Designing a nanobody against the molybdopterin synthase sulfur carrier subunit

A surface that mixes acidic, basic and nonpolar side chains poses a chemical problem: a binder must cover the nonpolar parts without stranding the charges away from water. This site, on the molybdopterin synthase sulfur carrier subunit from Powellomycetaceae, spreads such a mixture across helices, strands and loops. All structures and outcomes here are computational predictions, untested by experiment.

Target: MAKNFQVLYFASARDATLAREETLSIPDDCHTLPVPQLIRNLTARHPGLQAVFKSAILAINNQYVDHAGRELDGGRMVEVKPGDEVAVIPPVSGG

Starting nanobody: DVQLVESGGGLVQPGGSLRLSCAASGDISSDYTMGWYRQAPGKQRELVATIDDGGNAIYADSVKGRFTISRDNAKNTVYLQMNSLRPEDTAVYYCNAWDIDEDGDLLYYWGQGTLVTVSS

Co-folded model of the target and the binder:
Amino acid sequence: MAKNFQVLYFASARDATLAREETLSIPDDCHTLPVPQLIRNLTARHPGLQAVFKSAILAINNQYVDHAGRELDGGRMVEVKPGDEVAVIPPVSGG
Amino acid sequence: DVQLVESGGGLVQPGGSLRLSCAASGDISSDYTMGWYRQAPGKQRELVATIDDGGNAIYADSVKGRFTISRDNAKNTVYLQMNSLRPEDTAVYYCNAWDIDEDGDLLYYWGQGTLVTVSS
Repeated sequence: MAKNFQVLYFASARDATLAREETLSIPDDCHTLPVPQLIRNLTARHPGLQAVFKSAILAINNQYVDHAGRELDGGRMVEVKPGDEVAVIPPVSGG
Repeated sequence: DVQLVESGGGLVQPGGSLRLSCAASGDISSDYTMGWYRQAPGKQRELVATIDDGGNAIYADSVKGRFTISRDNAKNTVYLQMNSLRPEDTAVYYCNAWDIDEDGDLLYYWGQGTLVTVSS
């Protein structure tokens, strides 16, 4: 059974990865992937993302999360699940 | 290794304003992001606003148009201007800073918090 999720790259994240998107796997012995571990895994895969993650916000299924996995609205802690869509969204000027 | 010191909390009437400050010191990179979280009694800690080293800000929907985050990089200090305050803004406000090291590990720091009470 595939435990896959999708990562979308925007702006400088797209430049750092030379990709618009990727499909990644959750390890077979895990149900979910913590957001800090996702960041470590993506940075290992794409070293240029290290600088990007210092200012980028993440979204999981269109809900913004901080780098610990806390949703910006309401403060719920979340982890990446199979079938999720994760976006790496560097800030843009003028917001 | 990193210390965050908040100030500026207090008691204010509805419709009033406060400005919070948070000074960062210690071994932190120059391109880290700072922000403000808050925690009301009986609720989970939630994000209020973040600002990166370039001044790009993100706000929670509940504070957009009323709160402004700003940053003085020379002083490693972040500010939260809170206008049009409402009783639901009553909370302990925590300063936060985060960085990603060269191995991709999250470095995540909290201040001790400053209380904001909005009450008539």

Residues are numbered sequentially along each chain, without an antibody numbering scheme. Every change is to the nanobody, and each mutant is built on and compared with the reference, the best design so far.

Problem 1. What does D52A do in CDR2? Solution. The mutant is a better predicted binder and becomes the reference. The aspartate rests against the target's S55, whereas alanine keeps no stable contact. The contacts alone do not explain the gain, though removing a partly covered charge with no partner may help.

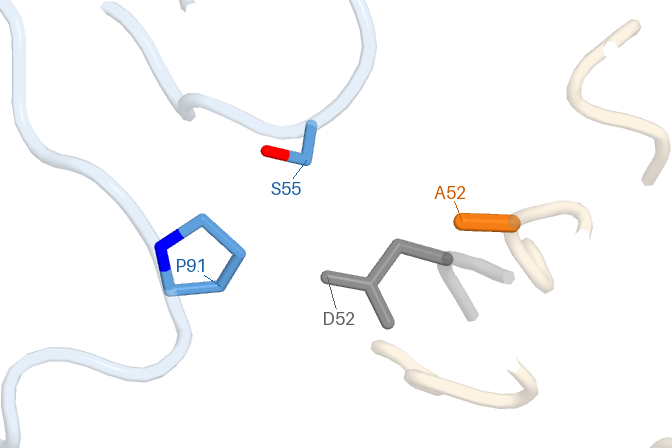
D52A near the target's S55 and P91, with the old side chain gray, the new one orange and target residues blue. Dashes in these pictures mark polar contacts in a single prediction; a bond that most other predictions lack is treated as absent in the text.

Problem 2. How does Y108K, in CDR3, fare? Solution. It is a large predicted loss. Tyrosine hydrogen-bonds to the target's D66 and lies against A68; with lysine, the complex cannot be modelled reliably. Although D66 looks like a natural partner, a positive charge may be unwelcome near the target's H67 and R70.

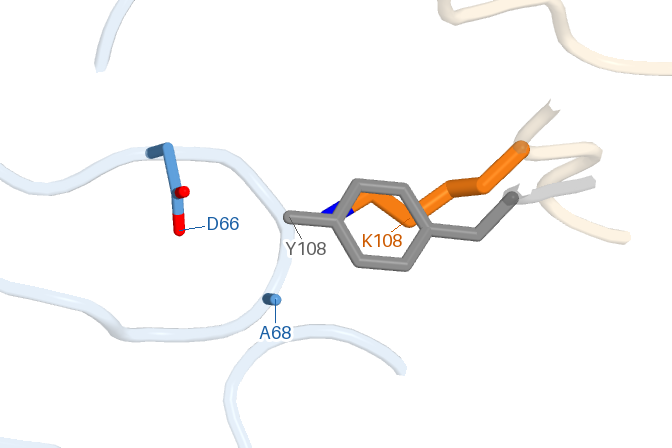
Y108K with the target's D66 and A68.

Problem 3. What follows from D105N in CDR3? Solution. Predicted binding is essentially unchanged, and the reference stays. Aspartate forms a salt bridge with the target's R40, which the neutral amide only grazes. The bridge seems to contribute little, perhaps because water competes for both charges.

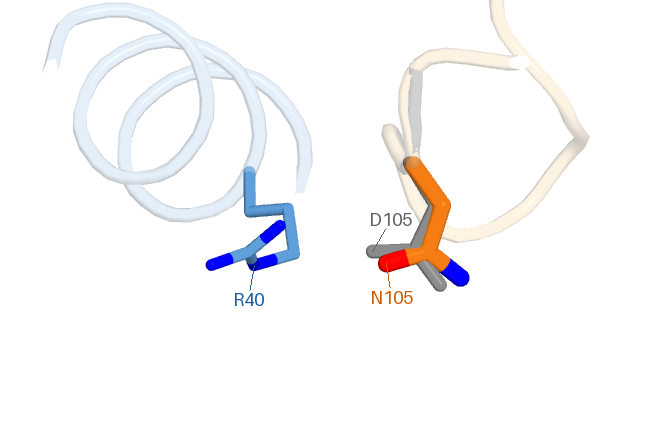
D105N with the target's R40.

Problem 4. What happens with W98S in CDR3? Solution. The mutant is expected to be a much weaker binder. Tryptophan packs against the target's K54 and H67, and the serine version finds no dependable placement. The broad indole ring probably fills a space that a small polar side chain leaves empty.

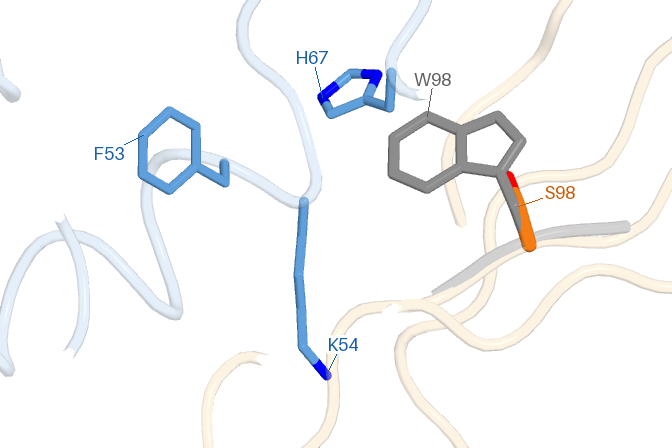
W98S laid onto the reference pose, with the target's F53, K54 and H67.

Problem 5. How does the CDR3 change D101W compare? Solution. It gives a poorer predicted binder. Aspartate only brushes the target's Q50, yet tryptophan leaves the binding mode uncertain. So light a contact does not account for the loss; the aspartate may instead help shape the loop.

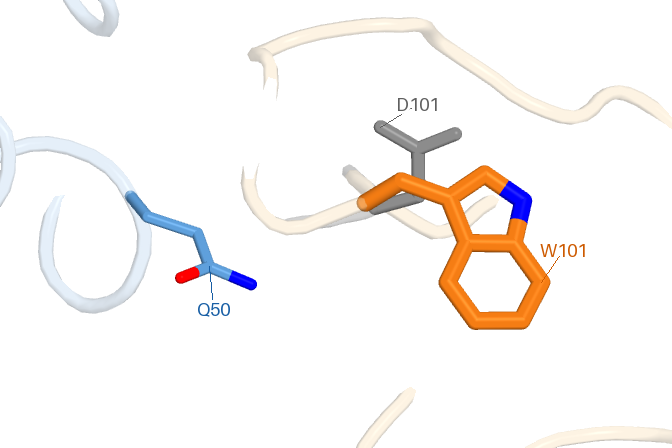
D101W with the target's Q50.

Problem 6. What is the effect of I100K in CDR3? Solution. A large predicted loss results. Isoleucine sits against the target's I39 and F53 while its backbone hydrogen-bonds to Q50. The lysine mutant has no trustworthy pose, plausibly because pressing a charge into this nonpolar patch strips it of water.

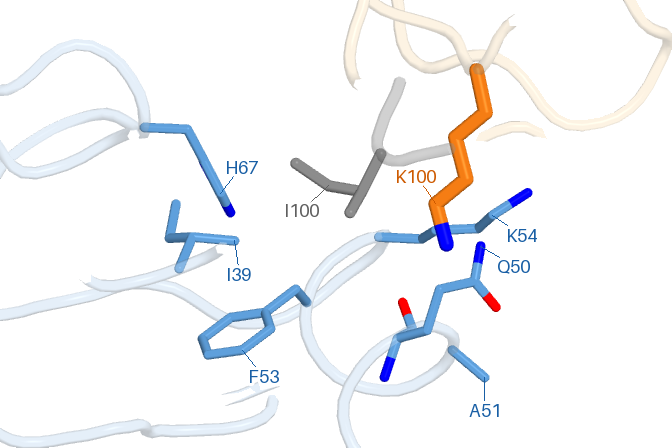
I100K laid onto the reference pose, with target residues including I39, Q50 and F53.

Problem 7. What does D101Y do in the same loop? Solution. This mutant is expected to be a weaker binder. Tyrosine, like aspartate, scarcely reaches the target's Q50. The nanobody's I100 shifts from I39 toward Q50 and K54, and its Y108 loses the hydrogen bond to D66. Both aromatic replacements may disturb the way CDR3 sits.

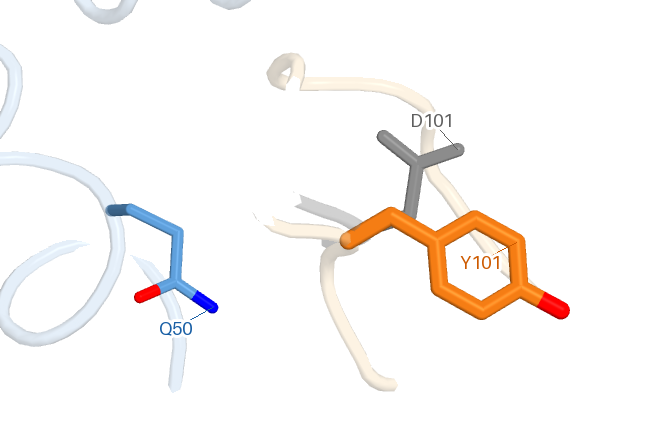
D101Y with the target's Q50.

Problem 8. How does G104L, also in CDR3, fare? Solution. It is a predicted loss. Glycine skims the target's I39, R40 and T43. Leucine packs against R40, T43 and A44 and adds a backbone hydrogen bond to R40, but the nanobody's I100 leaves I39, L106 leaves A68, and Y108 releases D66. The new contacts appear to come at the expense of the loop's fit.

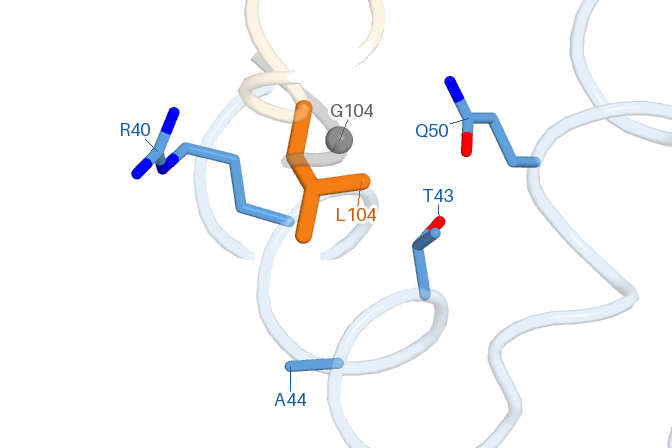
G104L with the target's R40, T43, A44 and Q50.

Problem 9. What comes of Y108E in CDR3? Solution. The mutant is a far better predicted binder and becomes the reference, carrying D52A with it. Glutamate trades the tyrosine's contacts with the target's D66 and A68 for a hydrogen bond to H67. The nanobody's W98 also gains a hydrogen bond to H67 and its Y37 packs against D66, although D31 loses its salt bridge to K54 and L106 leaves A68. Given the lysine result, an acidic hydrogen-bond acceptor seems to suit this spot.

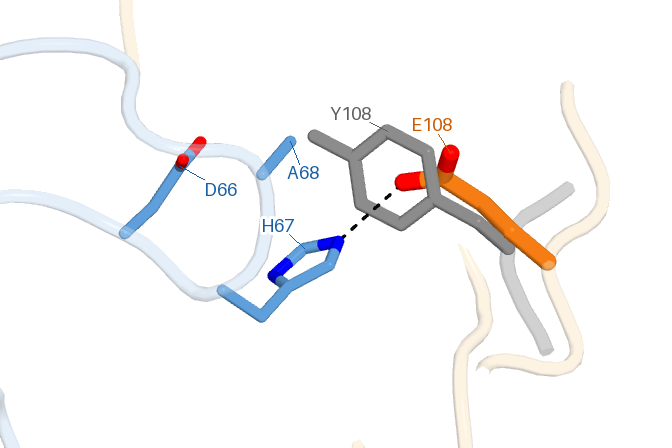
Y108E with the target's D66, H67 and A68.

Problem 10. How does I100Y in CDR3 compare? Solution. It makes a poorer predicted binder. Tyrosine still meets the target's I39 and also lies against Q50 and K54, but the backbone hydrogen bond to Q50 is gone. A compact aliphatic side chain may cover the patch while keeping the backbone better placed.

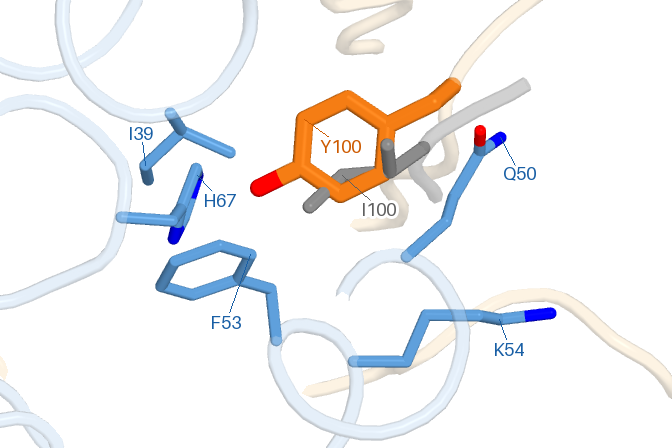
I100Y with target residues including I39, Q50 and K54.

Problem 11. What does N56V do in CDR2? Solution. The prediction is about level, so asparagine stays. Both side chains rest against the target's P91, suggesting that this contact needs modest bulk more than any particular polarity.

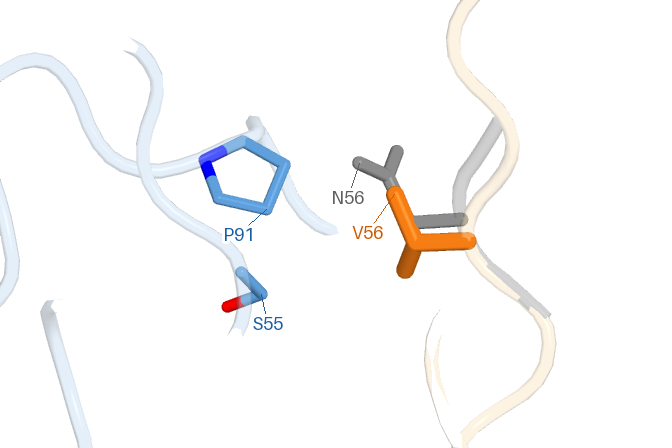
N56V with the target's S55 and P91.

Problem 12. What follows from L106A in CDR3? Solution. The mutant is expected to be a far weaker binder. Leucine lies against the target's H67, while alanine makes no lasting contact. The nanobody's W98 also loses its hydrogen bond to H67, and Y37 its packing against D66. Leucine probably both covers the histidine and steadies the neighboring interactions.

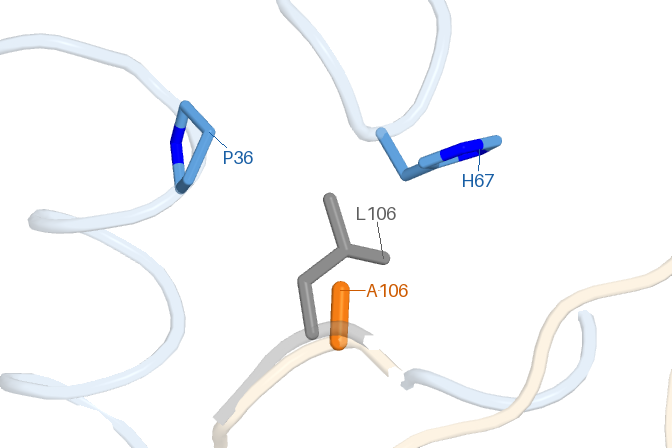
L106A with the target's P36 and H67.

Problem 13. What is the effect of D99E in CDR3? Solution. The result is a predicted loss. Aspartate packs against the target's K54 and forms a salt bridge with it; glutamate holds no steady contact. New bridges, from the nanobody's D31 to K54 and its E108 to R70, do not compensate. With the charge unchanged, the extra methylene likely misplaces the carboxylate.

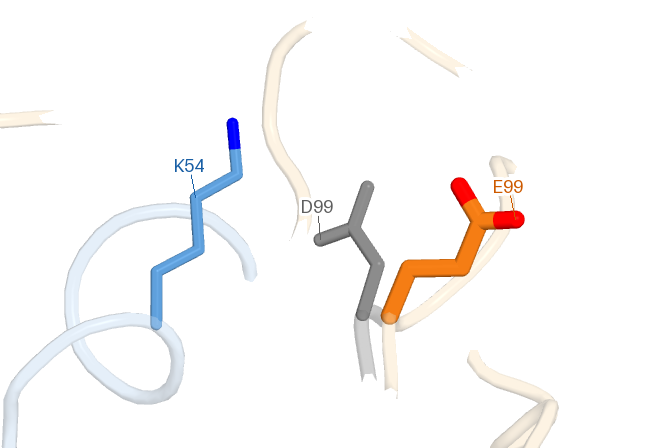
D99E with the target's K54.

Problem 14. How does E108T fare in CDR3? Solution. It yields a poorer predicted binder. Glutamate hydrogen-bonds to the target's H67, which threonine hardly touches, and the nanobody's D99 stops packing against K54. Together with tyrosine and lysine, this suggests that the position benefits from both reach and negative charge.

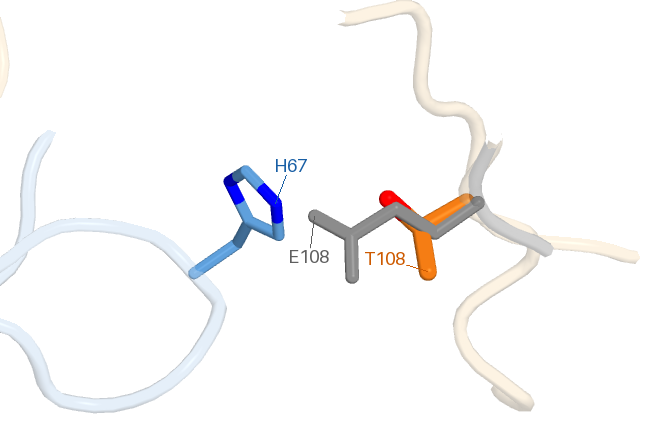
E108T with the target's H67.

Problem 15. What happens with I100D in CDR3? Solution. The predicted loss is large. Isoleucine covers the target's I39 and hydrogen-bonds through its backbone to Q50, whereas the aspartate mutant cannot be placed with confidence. This nonpolar patch appears to reject charge of either sign.

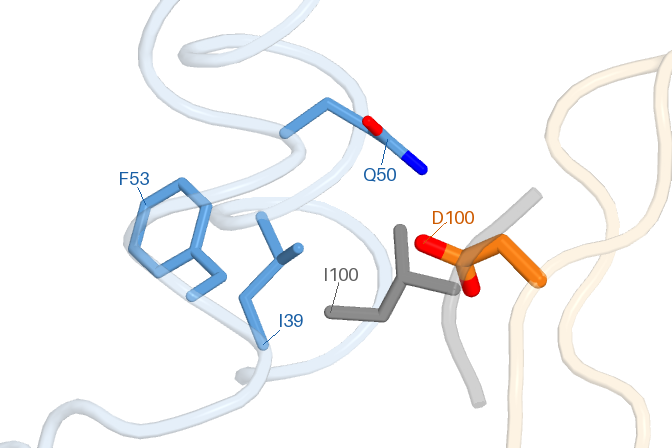
I100D laid onto the reference pose, with the target's I39, Q50 and F53.

Problem 16. What does G104L do now that the reference carries Y108E? Solution. It is a much poorer predicted binder. Leucine again replaces glycine's glancing contacts with packing against the target's R40, T43 and A44 and a backbone hydrogen bond to R40. This time the nanobody's D99 loses its packing against K54. That alone hardly explains so large a drop, and the loop may need glycine's flexibility.

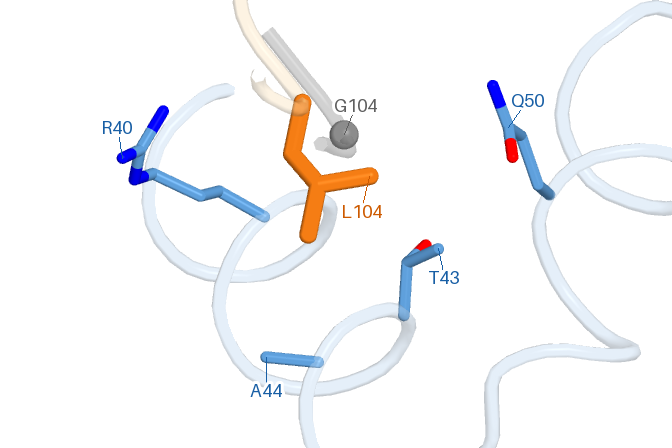
G104L in the Y108E background, with the target's R40, T43, A44 and Q50.

Problem 17. How does G104R compare at that CDR3 position? Solution. This mutant is expected to be a much weaker binder. Glycine lightly meets the target's I39, R40 and T43, and with arginine no convincing pose emerges. As with leucine, bulk probably distorts the loop, and repulsion from R40 may add to the cost.

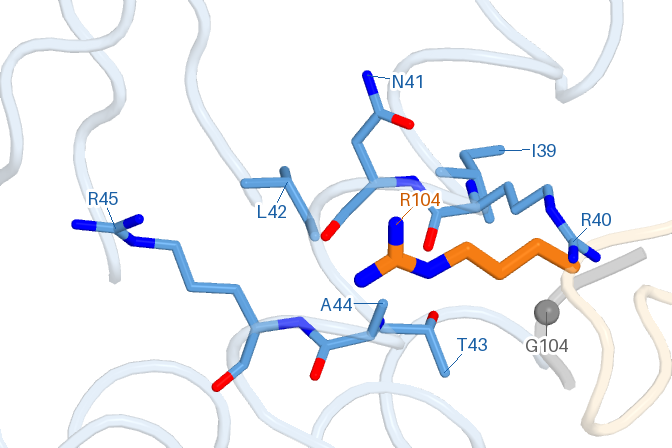
G104R laid onto the reference pose, with target residues including I39, R40 and T43.

The best design carries D52A and Y108E. It is a far better predicted binder than the starting nanobody, and its interface is modelled with moderate confidence.

Final nanobody: DVQLVESGGGLVQPGGSLRLSCAASGDISSDYTMGWYRQAPGKQRELVATIADGGNAIYADSVKGRFTISRDNAKNTVYLQMNSLRPEDTAVYYCNAWDIDEDGDLLEYWGQGTLVTVSS

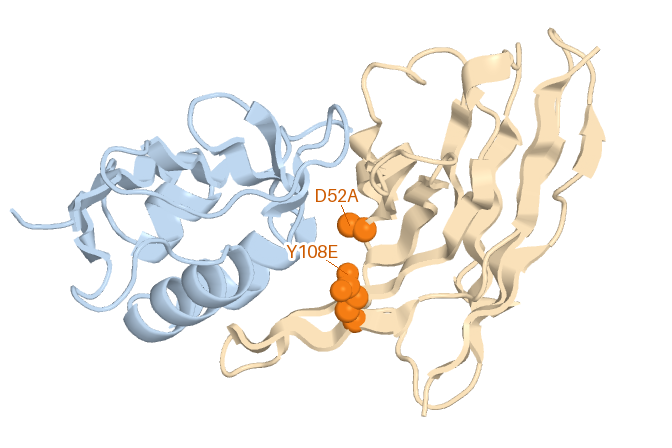
The final complex, with the target pale blue, the nanobody pale orange and the side chains of D52A and Y108E as orange spheres.

The predictions favor an interface carried by CDR3. Around the target's H67, they call for a broad aromatic ring at nanobody position 98, a sizeable aliphatic side chain at 106 and glutamate at 108. The target's K54 is best met by the short aspartate at 99, and the patch around I39 by isoleucine at 100, with its backbone bonded to Q50. In CDR2, alanine is preferred to aspartate at 52, while positions 56 and 105 tolerate the changes tried.

The predictions disfavor charge or tyrosine at 100, lysine or threonine at 108, small side chains at 98 and 106, a longer acid at 99, aromatic rings at 101 and bulky replacements for glycine at 104. Added contacts do not appear to pay when they unsettle the rest of the loop.